A lone tyrosine sits among the leucines, isoleucines and charged side chains that line one helical face of a RinA-family phage transcriptional regulator from Actinomycetota. That face is the target for an 87-residue minibinder, which lays two helices against it.

The target, possibly one domain of the full protein: MSVTHQETDITWRYVDRRAAAINALRDYATMETIIDNTPDDLKAIEADLPSLPSPVLDGSRRAFNPTAAEHKILNHLERIDNRTRKYLQAKDYMDWFNPAWQALTDEERDVLEVCFLSGYESATDAIYEVQERLNVERSTAYNRRKTALDHLTSLLYGR

The starting binder: GHIFSIFFRIRRLLLRLALASGDGDGDAEEFFAQLADRFFYRMEQFFKLYLRKDNHGDYDDLLRAFRRLQRRYRILARILIRRREER

The predicted pose of the binder on its target:
């Protein structure tokens, strides 16, 4: 009897998926900011592109330094390329994260938002809020957090 | 050397701008398409100026390649936008 394996490759088995899911949760605001700000950031980079030199009255070209002009253009190229690559990565992140997030129950999303996205300085403060919202004991609140996080982890990473 | 490295970096950027145009919503789609056109025009003018000064052979070939690349970019961007609209 052989085991049919249609899951992830062996590298995936050695990654802490729960920690990865927490990182994905915390990255959401950053990814949203990247998507929202990239057009304005690219407009600023474009406005900073060097002007081409004008010919002098006698038709000769003076003060044009091809090496300096090349370096400025390559720098702007790299800045535009880096911002566009980050925009595409943020869009890929949203295409991956959003379906998983929407598949959670309302309670599960509430728990994860309170625990990881609300900016509480202490985990105890976040758990008190979960207890109040769900009308549960502290140990139950911790179990609800674990269950919600395990569910998100399964949805993101296919387990 | 250097001139072919510059061309390949520009080609990579134009591909990424086409992908961003296809992935964007309406305003972002048009923004990335217009950015690519403006950037290509500025690069073309830069290489025309640089070509006249010193390095005629390589830059002539590069300029023809840029014009061909811009045409292919417009075709690619149109295909990617159409596929997004059909989903």
């Amino acid at each position: 009897m052989s085991v049919t394996h249609q899951e992830t490759d062996i590298t995936w088995r050695y990654v802490d998926r729960r920690a990865a899911a927490i990182n994905a949760l915390r990255d959401y605001a950053t990814m949203e900011t990247i998507i929202d700000n990239t057009p304005d950031d690219l407009k600023a980079i474009e406005a900073d592109l060097p002007s081409l030199p004008s010919p002098v009255l006698d038709g000769s070209r003076r003060a044009f330094n091809p090496t300096a002009a090349e370096h400025k253009i390559l720098n702007h190229l790299e800045r535009i390329d880096n911002r566009t690559r980050k925009y595409l990565q943020a869009k890929d992140y949203m295409d991956w994260f959003n379906p998983a997030w929407q598949a959670l129950t309302d309670e599960e999303r509430d728990v994860l938002e309170v625990c990881f996205l609300s900016g509480y300085e202490s985990a105890t403060d976040a758990i008190y809020e979960v207890q109040e919202r769900l009308n549960v004991e502290r140990s139950t609140a911790y179990n609800r957090r674990k269950t919600a996080l395990d569910h998100l982890t399964s949805l993101l990473y296919g387990r | 050397g250097h001139i072919f490295s510059i061309f390949f970096r520009i080609r990579r950027l134009l591909l990424r701008l086409a992908l961003a145009s296809g992935d964007g919503d309406g305003d972002a789609e048009e923004f990335f398409a217009q950015l690519a056109d403006r950037f290509f025009y500025r690069m073309e003018q830069f290489f025309k100026l640089y070509l006249r000064k010193d390095n005629h052979g390589d830059y002539d070939d590069l300029l023809r390649a840029f014009r061909r690349l811009q045409r292919r970019y417009r075709i690619l961007a149109r295909i990617l936008i159409r596929r997004r609209e059909e989903r």

Every structure and binding effect here is a computed prediction and may be mistaken. Each step makes replacements in the working design, the best so far, and is judged against it. Spelled-out residues are the binder's; three-letter ones are the target's unless noted.

What comes of changing histidine 2 to arginine, phenylalanine 32 to methionine and tyrosine 50 to phenylalanine? The histidine grazes Glu70, the phenylalanine rests on Leu42 and Tyr87, and the tyrosine meets Phe64 and Pro66. The variant is predicted to bind much worse. No reliable pose emerges, so the contacts cannot single out a cause.

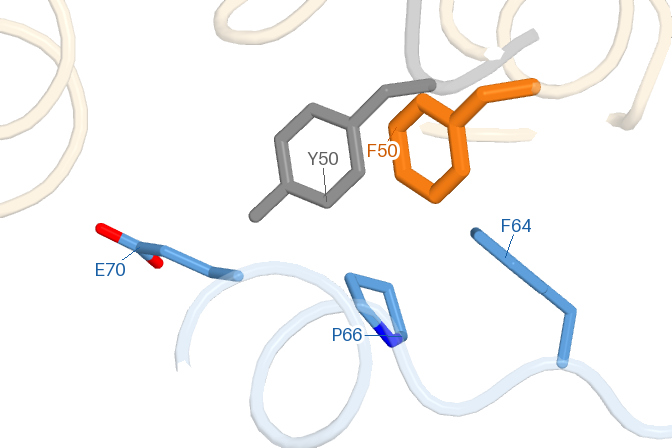
Tyrosine 50 to phenylalanine beside Phe64, Pro66 and Glu70, with the old side chain gray, the new one orange and target residues blue. Each close-up shows one of several predicted models, with close polar atoms joined by dashes; the text follows the consensus of the predictions, so the two can differ.

How about alanine 18 to leucine, phenylalanine 31 to glutamate and phenylalanine 39 to glutamate? The alanine has no lasting contact, while the first ring covers Pro39, Leu42 and Lys43, and the second Leu77 and Ile80. Predicted binding is far worse, with no dependable pose. Putting two charges against largely nonpolar surface is a plausible cause.

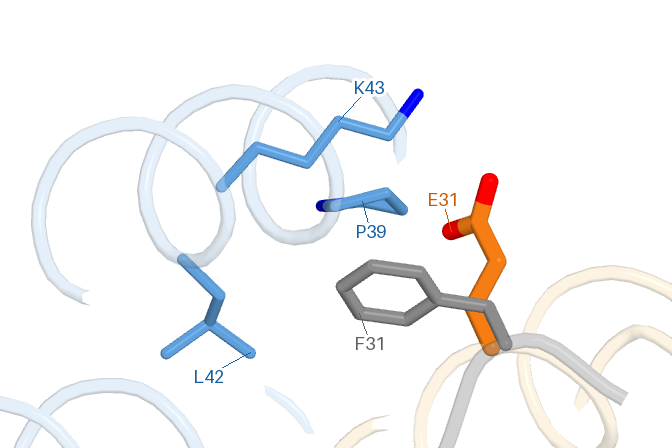
Phenylalanine 31 to glutamate, overlaid on the earlier pose, near Pro39, Leu42 and Lys43.

What if those rings change differently, phenylalanine 31 to leucine and phenylalanine 39 to leucine, along with leucine 49 to phenylalanine, which currently touches Pro53 and Phe64? This design is predicted to bind worse. Leucine 31 keeps all three partners, but leucine 39 loses Ile80 and phenylalanine 49 finds no steady contact. Thinner packing may be responsible, though the replacements cannot be separated.

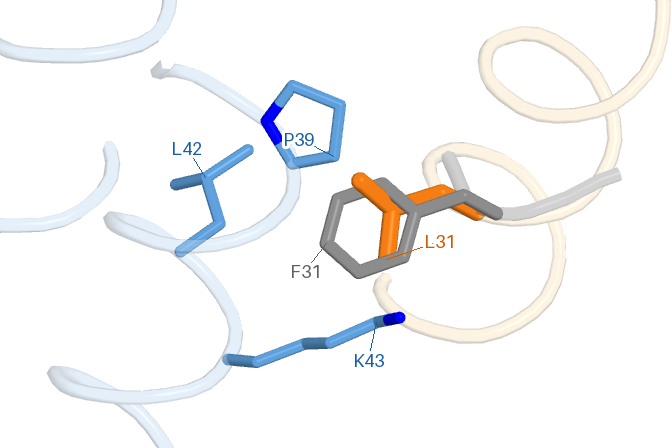
Phenylalanine 31 to leucine beside Pro39, Leu42 and Lys43.

What does aspartate 23 to arginine do? The aspartate, on the binder's first helix, lies near the similarly charged Asp92. The variant is predicted to bind better and becomes the working design. The arginine forms salt bridges with Asp92 and Asp95, and both packs against and hydrogen-bonds to Lys91. Turning repulsion into attraction likely explains the gain.

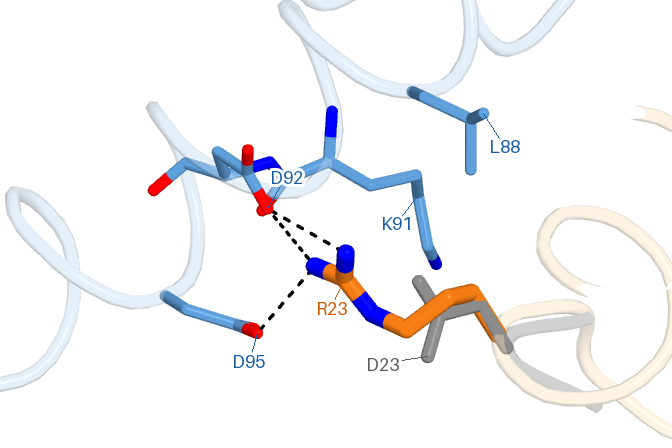
Aspartate 23 to arginine among Leu88, Lys91, Asp92 and Asp95.

And phenylalanine 39 to glutamate alone, where the second helix meets Leu77 and Ile80? It is predicted to bind far worse, and no convincing pose is found. A carboxylate pressed against these greasy side chains would probably give up water and get nothing back.

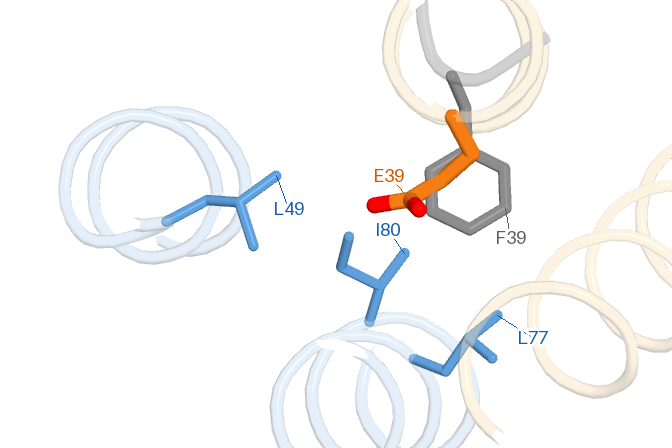
Phenylalanine 39 to glutamate, overlaid on the earlier pose, near Leu49, Leu77 and Ile80.

How does leucine 19 to glutamate fare, at a first-helix contact with Leu88? Predicted binding is about the same, so the leucine stays. The glutamate still touches Leu88, perhaps through its carbon stem while the charge remains in water.

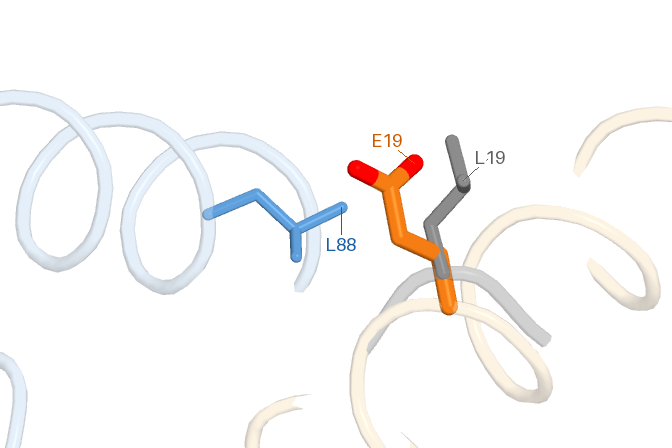
Leucine 19 to glutamate beside Leu88.

What follows from leucine 17 to isoleucine, leucine 35 to isoleucine and phenylalanine 46 to asparagine? The leucines touch Thr84 and Leu42 respectively, and the ring spans Leu52, Glu70 and Ile73. The trio is predicted to bind much worse, leaving the pose uncertain. Losing the ring could matter, but so could putting two beta-branched residues into helices.

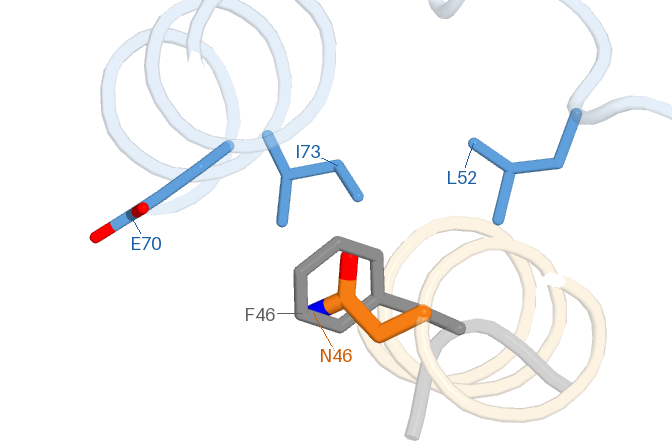
Phenylalanine 46 to asparagine, overlaid on the earlier pose, near Leu52, Glu70 and Ile73.

What about histidine 2 to isoleucine, leucine 35 to phenylalanine and leucine 49 to glutamine? The histidine now hydrogen-bonds to Glu70, and the leucines rest on Leu42 and Phe64 respectively. The result is predicted to bind better, and all three carry forward. Isoleucine 2 packs against Glu70 and Leu74, phenylalanine 35 reaches Leu42, Glu46 and Ile80, and glutamine 49 has no stable partner. Broader nonpolar coverage may help, although no single replacement can claim the credit.

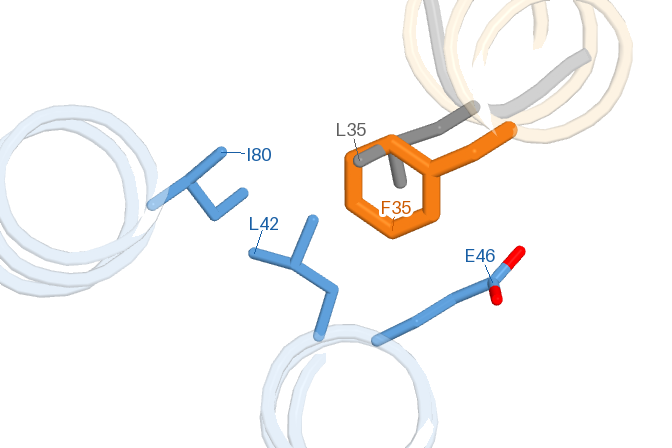
Leucine 35 to phenylalanine among Leu42, Glu46 and Ile80.

Where do arginine 23 to isoleucine, phenylalanine 39 to asparagine and arginine 42 to glutamate lead? Arginine 23 engages Lys91, Asp92 and Asp95, the ring covers Leu77 and Ile80, and arginine 42 touches Leu49 and the Glu46 backbone. The variant is predicted to bind far worse and has no trustworthy pose. Lost salt bridges, lost packing and a new acid near Glu46 could each contribute.

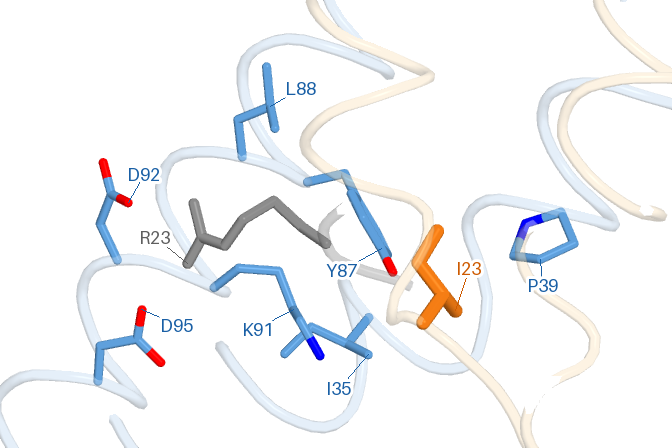
Arginine 23 to isoleucine, overlaid on the earlier pose, with nearby residues including Lys91, Asp92 and Asp95.

What is the effect of alanine 20 to methionine, where the first helix meets Tyr87? Predicted binding hardly moves, and the alanine remains. Methionine adds Thr84 and Leu88, but leucine 19 loses Leu88, so the gains and losses may cancel.

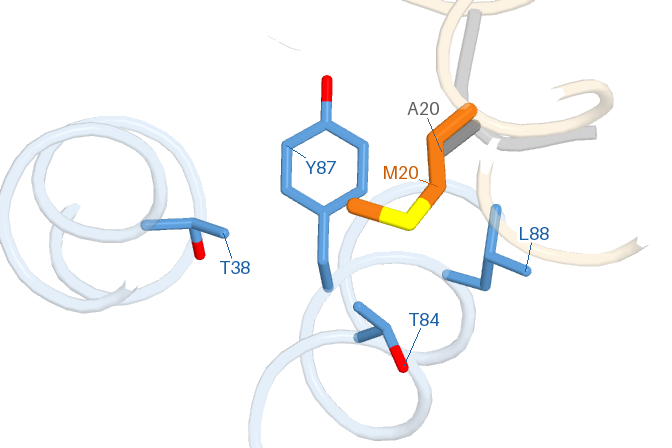
Alanine 20 to methionine near Thr38, Thr84, Tyr87 and Leu88.

What happens with arginine 16 to asparagine? The arginine forms a salt bridge with Asp81 and touches Leu88, but also lies against the positive Arg85. The variant is predicted to bind about as well and is not adopted. Asparagine hydrogen-bonds to Asp81 and contacts Thr84 and Leu88; relief from repulsion may offset the lost salt bridge.

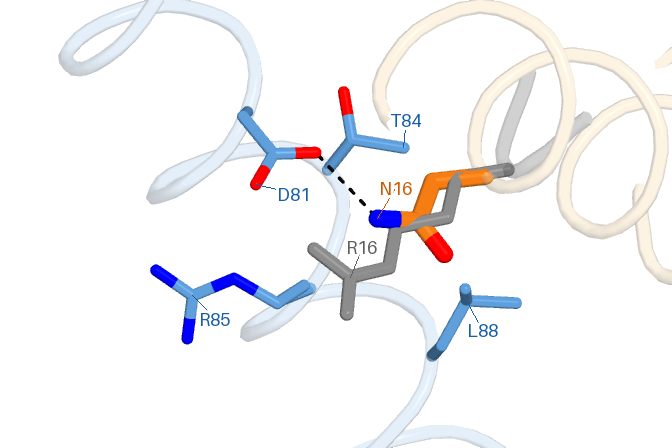
Arginine 16 to asparagine among Asp81, Thr84, Arg85 and Leu88.

How do phenylalanine 31 to leucine, phenylalanine 32 to methionine and phenylalanine 35 to leucine play out? All three rings touch Leu42, with neighbors including Pro39, Tyr87 and Ile80. The design is predicted to bind much worse, without a credible pose. Since the new residues are also nonpolar, the cluster may depend on aromatic size and shape.

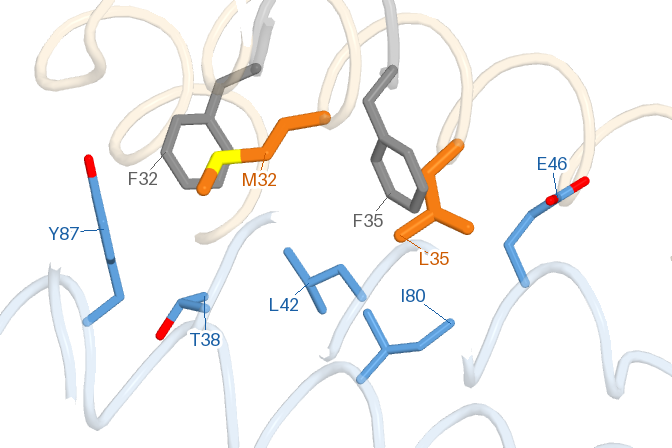
Phenylalanine 35 to leucine and phenylalanine 32 to methionine near Thr38, Leu42, Glu46, Ile80 and Tyr87.

What if arginine 16 to asparagine joins arginine 23 to phenylalanine and phenylalanine 31 to methionine? The arginines pair with Asp81 and with Asp92 and Asp95 respectively, while the ring covers Pro39, Leu42 and Lys43. Predicted binding is far worse, and the pose is unresolved. Asparagine 16 was neutral alone, so suspicion falls on the other two or on the combination.

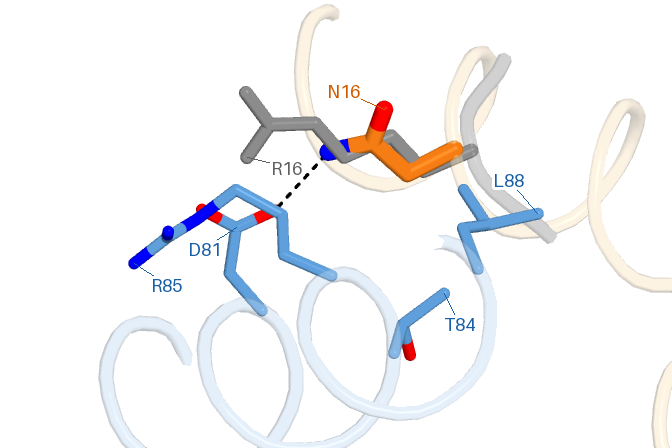
Arginine 16 to asparagine near Asp81, Thr84, Arg85 and Leu88.

What does phenylalanine 39 to glutamate do in the present working design, where the ring still lies on Leu77 and Ile80? It is predicted to bind far worse. The binder shifts, the glutamate holds no steady contact, and isoleucine 2 loses Leu74. The nonpolar patch seems unable to accommodate the charge.

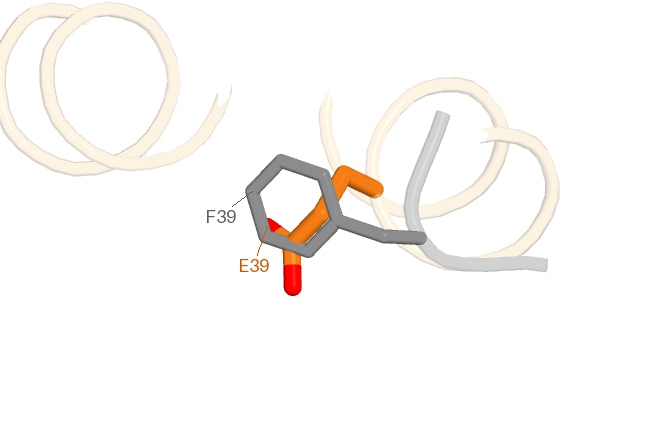
Phenylalanine 39 to glutamate, with the old binder overlaid on the new pose.

How about alanine 28 to lysine, in a binder loop that just brushes Tyr87? Predicted binding is essentially unchanged, so the alanine is kept. The lysine packs against Ile35 and Tyr87 and pairs with Asp36, but a flexible salt bridge at the rim may be worth little.

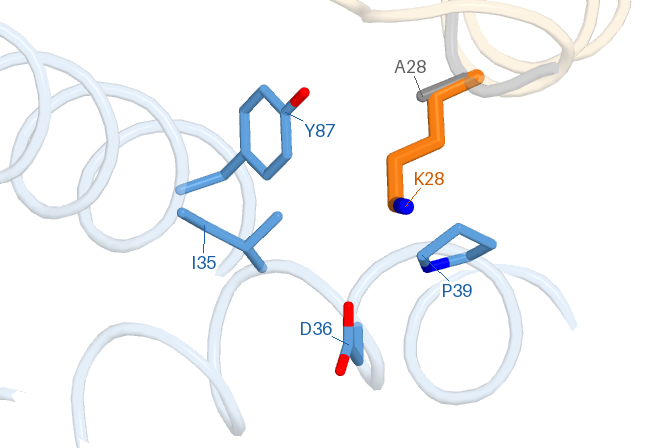
Alanine 28 to lysine near Ile35, Asp36, Pro39 and Tyr87.

What comes of glutamate 30 to tyrosine, a second-helix position with no regular target contact? This variant is predicted to bind better and becomes the working design. The tyrosine has no steady partner either, though arginine 23 gains a backbone hydrogen bond to Tyr87 and lysine 53 reaches Phe64. The effect may be indirect; the contacts do not really explain it.

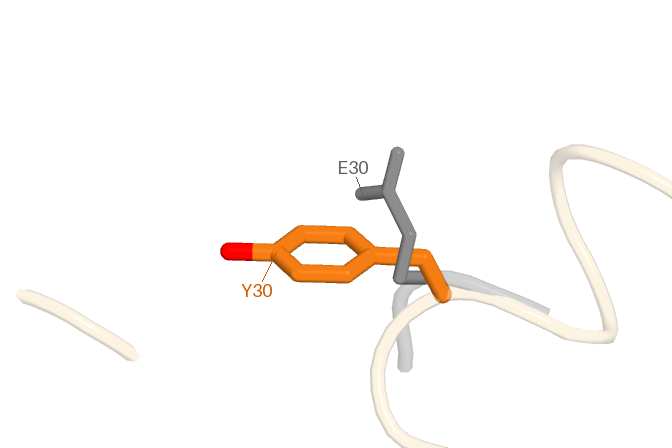
Glutamate 30 to tyrosine, with no target residue close enough to draw.

With tyrosine 30 in place, how does phenylalanine 39 to glutamate fare against Leu77 and Ile80? Once more it is predicted to bind far worse. The pose moves, the glutamate finds no lasting partner, and arginine 42 loses Leu49, again suggesting that the charge suits this patch poorly.

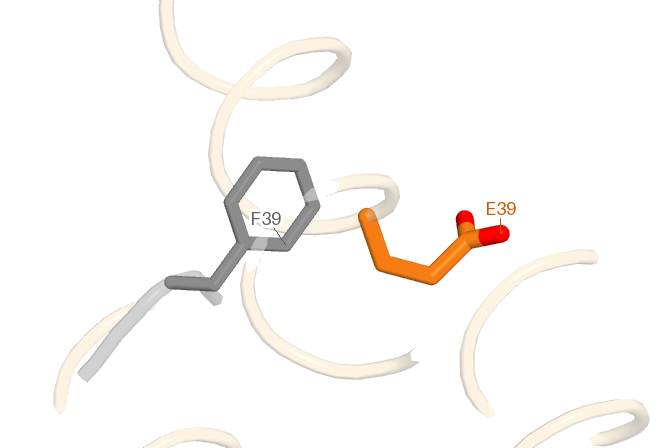
Phenylalanine 39 to glutamate, with the previous binder superimposed on the new pose.

The best design overall carries histidine 2 to isoleucine, aspartate 23 to arginine, glutamate 30 to tyrosine, leucine 35 to phenylalanine and leucine 49 to glutamine. It is predicted to bind far better than the start, with a confidently modelled interface.

Its sequence: GIIFSIFFRIRRLLLRLALASGRGDGDAEYFFAQFADRFFYRMEQFFKQYLRKDNHGDYDDLLRAFRRLQRRYRILARILIRRREER

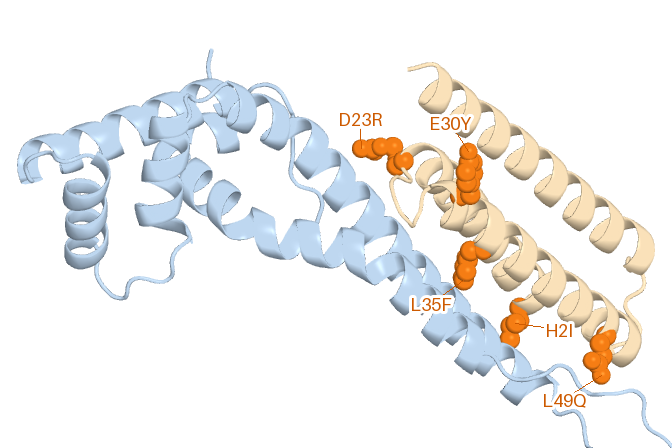
The final complex, with the target pale blue, the binder pale orange and side chains that differ from the start as orange spheres.

For this target, the predictions favor a large nonpolar side chain at binder position 39, with phenylalanine covering Leu77 and Ile80, and an arginine at 23 facing Asp92 and Asp95. They also favor aromatic rings at binder positions 31, 32 and 35 around Leu42 and at 46 against Leu52 and Ile73, though these were only changed in groups. Isoleucine 2 and glutamine 49 have shared support, and tyrosine 30 helps for unclear reasons. Binder positions 16, 19, 20 and 28 each tolerate the one alternative tried, without gain. What the predictions argue against is an acid at binder position 39 or 23, and stripping several rings from the second helix at once.